The target was a cupin type-2 domain-containing protein.

Target sequence: MEIIKMDQLKGTERWEGITVKKILKNEDTQVMNLVLQPGDKVPEHSVPVNVFFYIVEGKGTLRIGDEKKVVEAKDIIPCTPNTKMSLQADQGEKFVVLNIKTPSL

Starting nanobody, numbered sequentially rather than by an antibody scheme: EVQLQASGGGLVQAGGSLRLSCAASRSLSFPLSTGWYRQAPGKQRELVASIRGSGTRNYPDSVKGRFAISRDNAENTVYLQMNSLKPEDTAVYYCNTRVDYFDDFWGQGTQVTVSS

Here is the predicted structure of the unmutated complex.
């Protein structure tokens, strides 16, 4: 049985202080951990597969299509294929999320 | 799987023009950005143009005013128009699409050689 410990992964800085950790990837499932510092933003984008987010830590705002909501730890947010999405960490809080794609890109 | 095909390189005299194409094998929806990079022998790969999903374009000073990036969403293709080419523009040119902060895809390089 393999156990992947997110806090033991280094990750790669991808954009303006945002760290990405590759958790797992196979044909059916892609899981990434995204670590946003307070106030960091992932700009609007979409992917051609199903996505959901799981909020690991902190508080932030997700925009999914035309809806914008504040989300917090333990929230699960689905996003259907080709729907635009964006994320922003709250000003005073680190914001840690999982991004799950099915199938993988 | 997504594949990017870069094409349009070649040999051109200084002052000439070339147009590079980067075609994706399937639609990538609305990616964070698509860009062109170049790498000359013994140099590090450098960005020469990018376009965000919003349409915002970015160029380093070395090519600003000479290079223009554009996107054709219907054909899943991004272009780089290179004008007023100089010998120092000689390099292998690569395209990259950043679908989101987690995933990006690279094309194979296309050689651009500018003779004096």

Nothing was measured in the laboratory: all structures and effects on binding are a model's predictions.

The first design carried G53S in the nanobody's CDR2 and F102W in its CDR3, and its predicted binding was stronger. Gly53 had made no lasting contact, whereas Ser53 hydrogen-bonded to the backbone of target Glu44. Phe102 had rested on target Val20, Met32, Leu34 and Asn99; the larger Trp102 lay against target Lys22 and Met32 and made a backbone hydrogen bond to Arg14. Either replacement could have helped, and this became the working design.

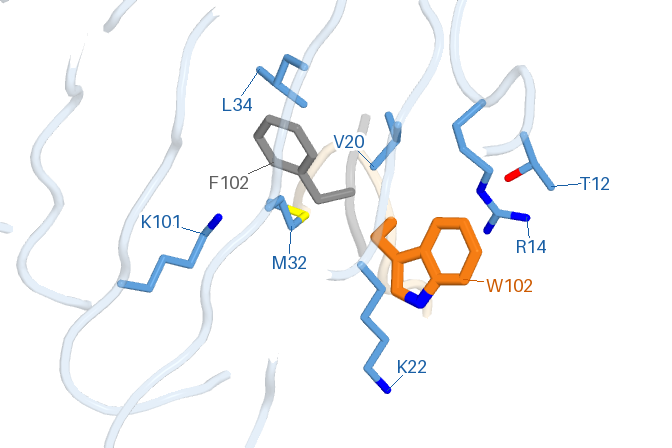
F102W, with the old side chain gray, the new one orange, and target residues including Arg14, Lys22 and Met32 blue. In every panel, a dashed line is a polar contact in that particular model; a bond that most other predictions lack is treated as absent in the text.

Adding S54D and D103N strengthened predicted binding again, and both were kept. Neither serine nor aspartate at binder position 54 steadily engaged the target. Asn103 retained the hydrogen bond to target Gln30, giving up a salt bridge with Lys25 and packing against Leu105. A neutral amide may suit that nonpolar neighbor better than a carboxylate.

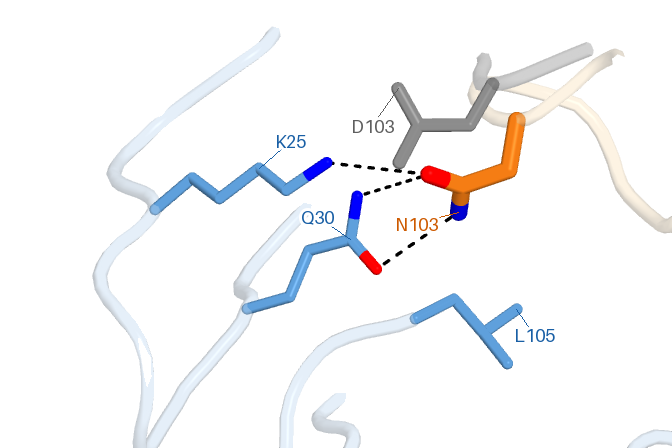
D103N beside target Lys25, Gln30 and Leu105.

A design with L32Y, Y101Q and W102E scored below the working design. In CDR1, Leu32 had touched target Trp15, Pro43 and His45, but Tyr32 reached only Pro43. Gln101 and Glu102 kept some packing, yet both lost their backbone hydrogen bonds to target Arg14. Polar chains probably covered this largely nonpolar patch less well than rings.

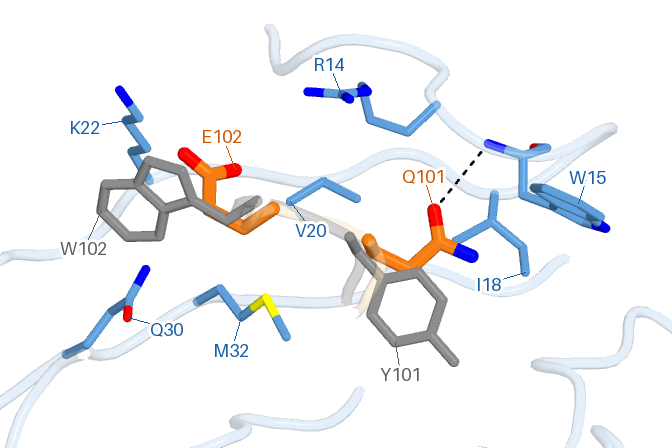
Y101Q and W102E near target Arg14, Val20, Lys22 and Met32.

With F30L and P31L in CDR1, predicted binding was far weaker. Phe30 had lain against target Glu44, His45 and Lys84 and paired its backbone with that of Ser46, while Pro31 only grazed the surface. The altered nanobody could not be placed reliably, leaving no new contacts to explain the loss.

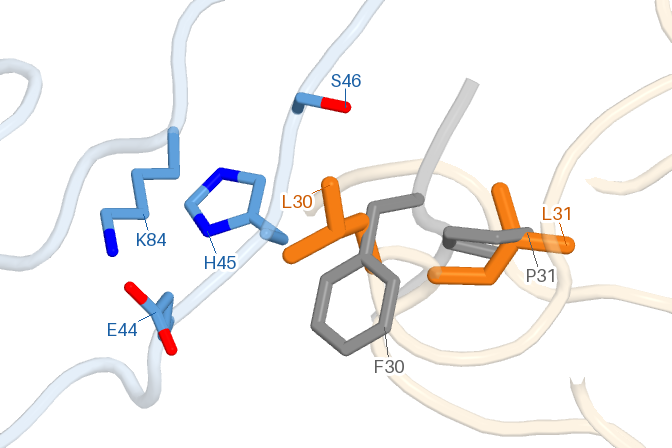
F30L and P31L with target Glu44, His45, Ser46 and Lys84.

The pair S29V and L32M weakened predicted binding. Ser29 had hydrogen-bonded to target Ser46 and Asn82; valine, lacking a hydroxyl, merely leaned on Asn82. Met32 kept leucine's partners and added target Val42. The cost may have come from the lost hydrogen bonds or from methionine's greater flexibility.

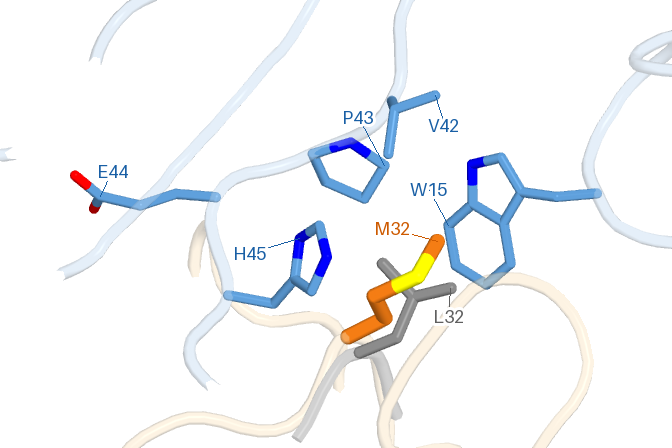
L32M among target Trp15, Val42, Pro43 and His45.

Combining L32P with Y101L gave a design that scored far below the working design. Pro32 lost leucine's contact with target Trp15. Leu101 preserved the backbone hydrogen bond to target Arg14 and touched Trp15 and Val42, but gave up tyrosine's contacts with Met32, Leu34 and His45. Both the reduced coverage and proline's constraint on the loop were plausible causes.

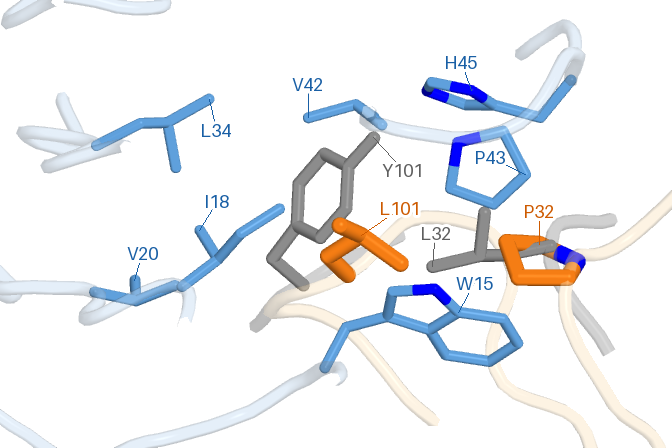
Y101L and L32P near target Trp15, Leu34, Val42, Pro43 and His45.

P31A, N58Y and R98E together made predicted binding far stronger, and all three entered the working design. In CDR3, Arg98 had hydrogen-bonded to the backbone of target Arg14 while bringing two positive charges close; Glu98 formed a salt bridge with that arginine instead. In CDR2, Tyr58 settled against target Trp15, where asparagine had found no stable partner. Ala31, like proline, hardly met the target. Elsewhere, binder Arg52 and Asp54 gained contact with target Pro43, while binder Ser29 released target Ser46. Turning repulsion into attraction probably contributed, although it was not tested alone.

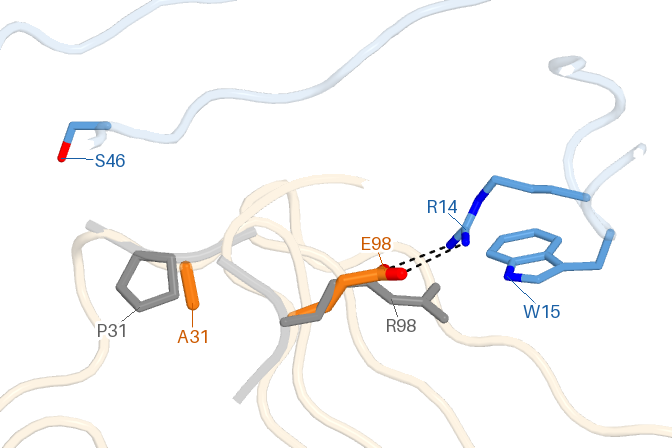
R98E and P31A with target Arg14, Trp15 and Ser46.

Predicted binding was essentially unchanged by F30W, T34Q and R52A, which were not adopted. Trp30 maintained the backbone pairing with target Ser46, and binder position 34 stayed out of contact. Arg52 had rested on target Trp15 and Pro43 and hydrogen-bonded to the backbone of Lys41. Alanine surrendered nearly all of this, suggesting that those contacts were dispensable.

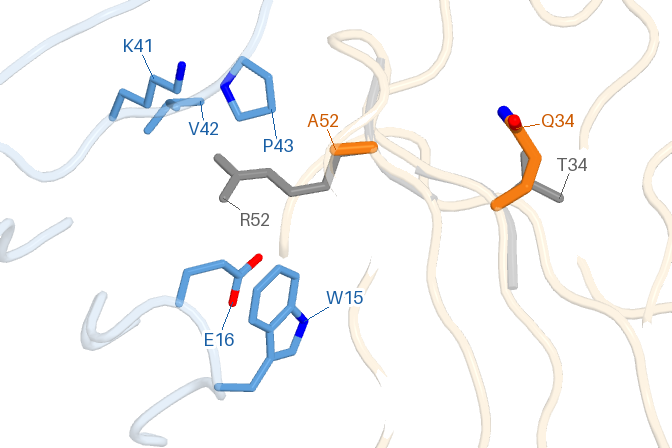
R52A and T34Q with target Trp15, Lys41 and Pro43.

A design bearing F30I, A31L and E98D scored below the working design. Ile30 still paired with the backbone of target Ser46, Leu31 remained peripheral, and Asp98 kept the salt bridge with target Arg14. Binder Asp100 slipped off target Met32, but otherwise the contacts offered little explanation.

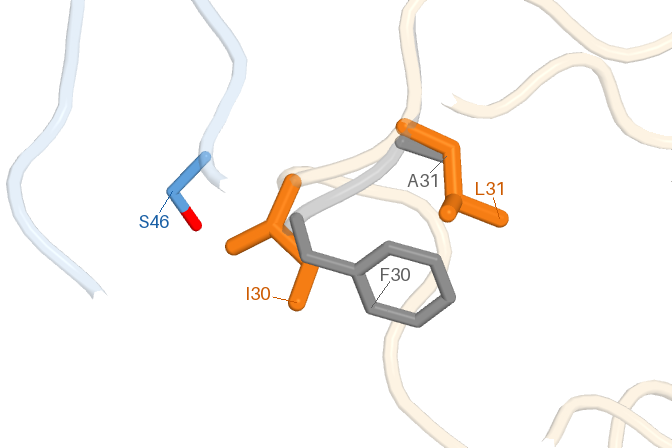
F30I and A31L beside target Ser46.

F30L with Y58F left predicted binding far weaker. Leu30 held the backbone bond to target Ser46 and even added packing on Ser46 and Lys84, while Phe58 lay on target Trp15 as tyrosine had. These contacts did not account for the drop.

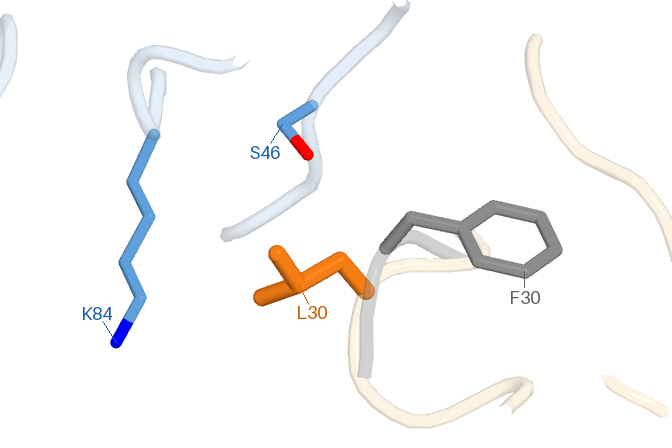
F30L beside target Ser46 and Lys84.

When Y58F was paired with R52Y instead, the design scored about level with the working design, which was retained. Tyr52 kept arginine's packing and traded the bond to target Lys41 for hydrogen bonds to Arg14, Trp15 and Glu16. Phe58 again met target Trp15. Unless Tyr52 masked a penalty, the preceding loss probably came from leucine at binder position 30.

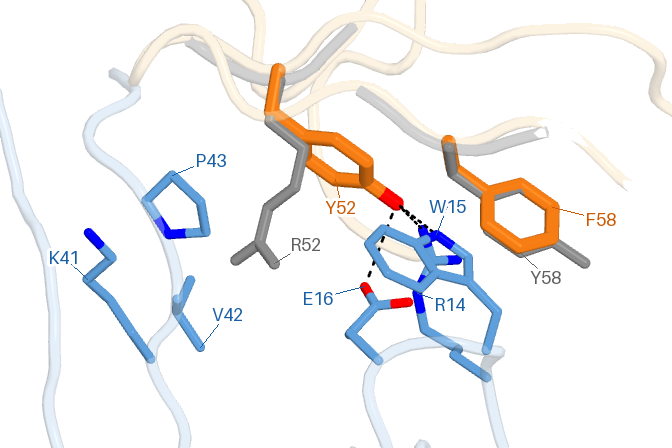
R52Y and Y58F near target Arg14, Trp15, Glu16 and Pro43.

R52T, S53N and V99L made no appreciable difference to predicted binding and were set aside. Thr52 still touched target Trp15 and Pro43, and Asn53 took over serine's hydrogen bond to the target's Glu44 backbone. Leu99 pressed on target Val47 and Leu105, which valine had only brushed, while binder Asp54 lost target Pro43.

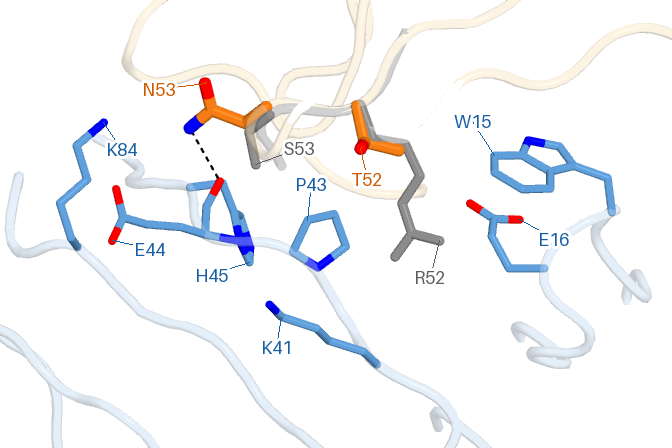
R52T and S53N near target Trp15, Lys41, Pro43 and Glu44.

The design with L32V, T56Y and Y58S scored far below the working design. Leu32 had covered target Pro43 and His45, and Tyr58 had covered target Trp15, which the binder's Thr56 scarcely reached. No dependable arrangement of the complex emerged, so lost packing from the smaller Val32 and Ser58, or crowding by Tyr56, remained conjecture.

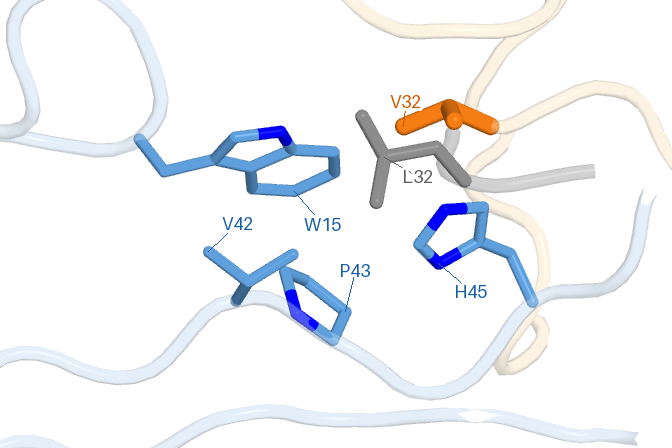
L32V among target Trp15, Val42, Pro43 and His45.

Predicted binding became much weaker with Y101Q and W102Q. Tyr101 had spanned target Arg14, Val20, Leu34 and Val42; glutamine lost Arg14 and Val42 and picked up Met32. Gln102 lost tryptophan's contacts with target Leu24 and Lys25, though it hydrogen-bonded to the backbone of Val31. Binder Tyr58 also left target Trp15. As before, flexible polar chains appeared to be poor substitutes for the two broad rings.

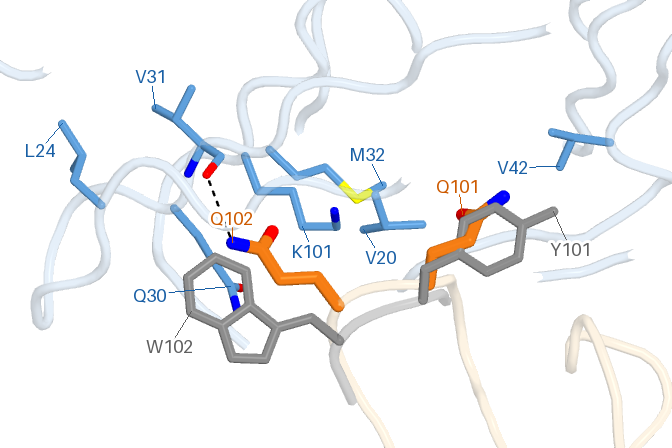
Y101Q and W102Q with target Val20, Leu24, Val31, Met32 and Val42.

R52S, D100H and N103P put the design far below the working design. Asp100 had formed a salt bridge with target Lys101 and a hydrogen bond to Gln30, and Asn103 had hydrogen-bonded to target Lys25 and Gln30. The new complex was too uncertain to interpret. Since binder position 52 had tolerated small residues, the likelier causes were the missing negative charge and a proline unable to reproduce asparagine's bonds.

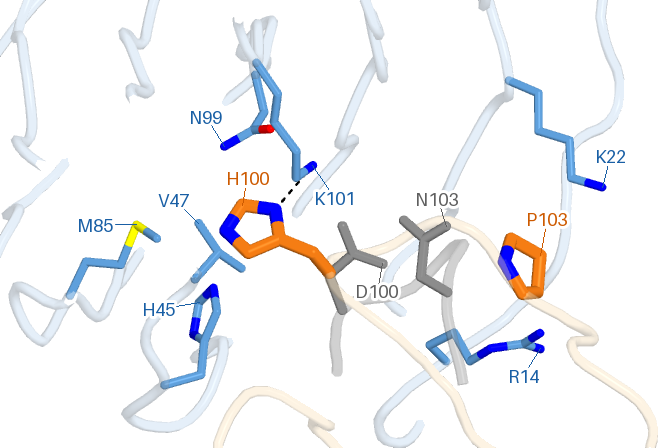
D100H and N103P with target Arg14, Lys22 and Lys101.

For R52A, V99L and N103D, predicted binding was also far weaker. Asp103 held target Gln30 but lost Lys25 and Leu105, while Ala52 and Leu99 made little or no contact. The nanobody shifted, breaking the backbone bond between its Phe30 and target Ser46. R52A and V99L had each appeared in designs that scored level, which pointed to Asp103 or to the combination.

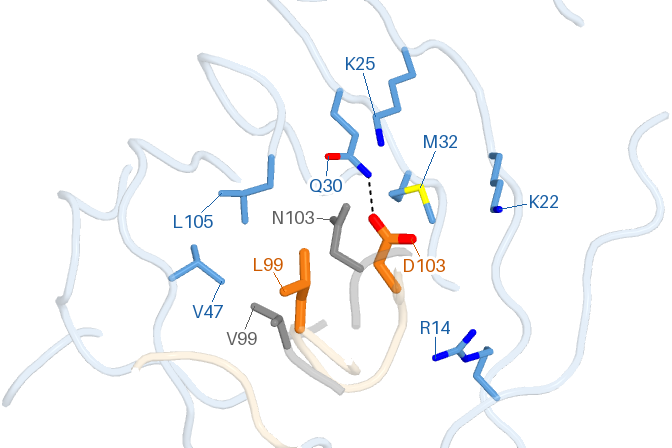
N103D and V99L near target Lys25, Gln30, Val47 and Leu105.

A design combining L32F, R52I and Y101M scored far below the working design. Phe32 added contacts with target Trp15 and Val42, Ile52 lost the bond to target Lys41, and Met101 exchanged target Arg14 and Val20 for Met32. Binder Phe30 gained packing but lost its backbone bond to target Ser46, and binder Asp100 lost its salt bridge. The new shapes may have displaced these polar anchors.

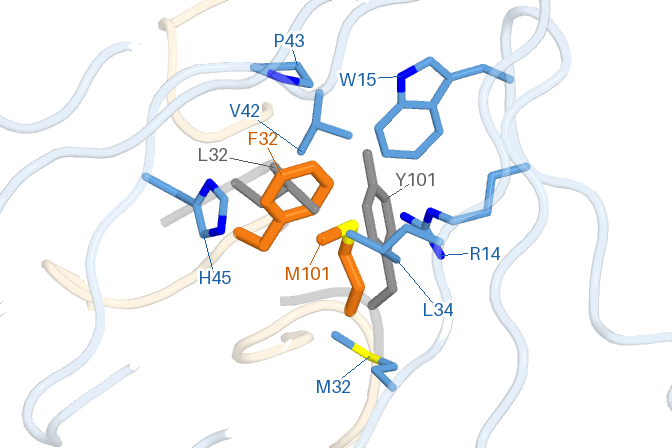
Y101M and L32F among target Arg14, Trp15, Met32, Leu34 and Val42.

The best design overall carried P31A, G53S, S54D, N58Y, R98E, F102W and D103N. It scored far above the starting nanobody, and its interface was predicted with confidence.

Final sequence: EVQLQASGGGLVQAGGSLRLSCAASRSLSFALSTGWYRQAPGKQRELVASIRSDGTRYYPDSVKGRFAISRDNAENTVYLQMNSLKPEDTAVYYCNTEVDYWNDFWGQGTQVTVSS

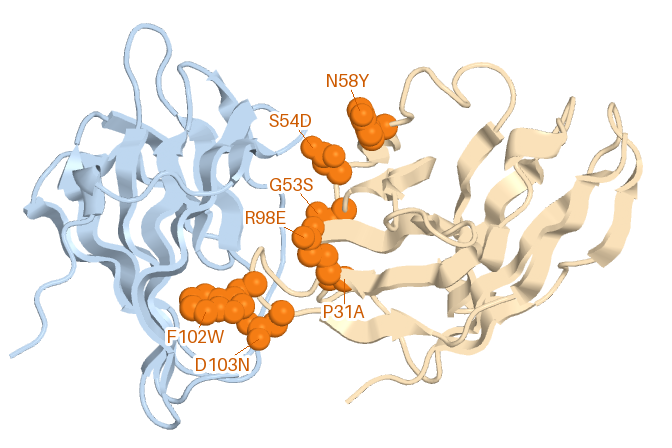
The final complex, with the target pale blue, the binder pale orange, and side chains that differ from the start as orange spheres.

The predictions favored a CDR3 with aromatic residues flanked by complementary polar ones. Binder Tyr101 and Trp102 covered the target surface around Val20, Leu24, Met32, Leu34 and Val42. Beside them, Glu98 and Asp100 met the positive charges of target Arg14 and Lys101, and a neutral Asn103 bonded to target Lys25 and Gln30. In the other loops, the favored binder had an aromatic residue at 30 with its backbone paired to target Ser46, leucine at 32 against target Pro43 and His45, a small hydrogen-bond donor at 53 for target Glu44, and a ring at 58 on target Trp15. Binder position 52 accepted varied side chains.

Because replacements always came in groups, the cautions are inferences too. The predictions argued against a positive charge at binder position 98, aliphatic residues at 30, departures from leucine at 32, disturbing Asp100 and Asn103, and removing the rings at 101 and 102.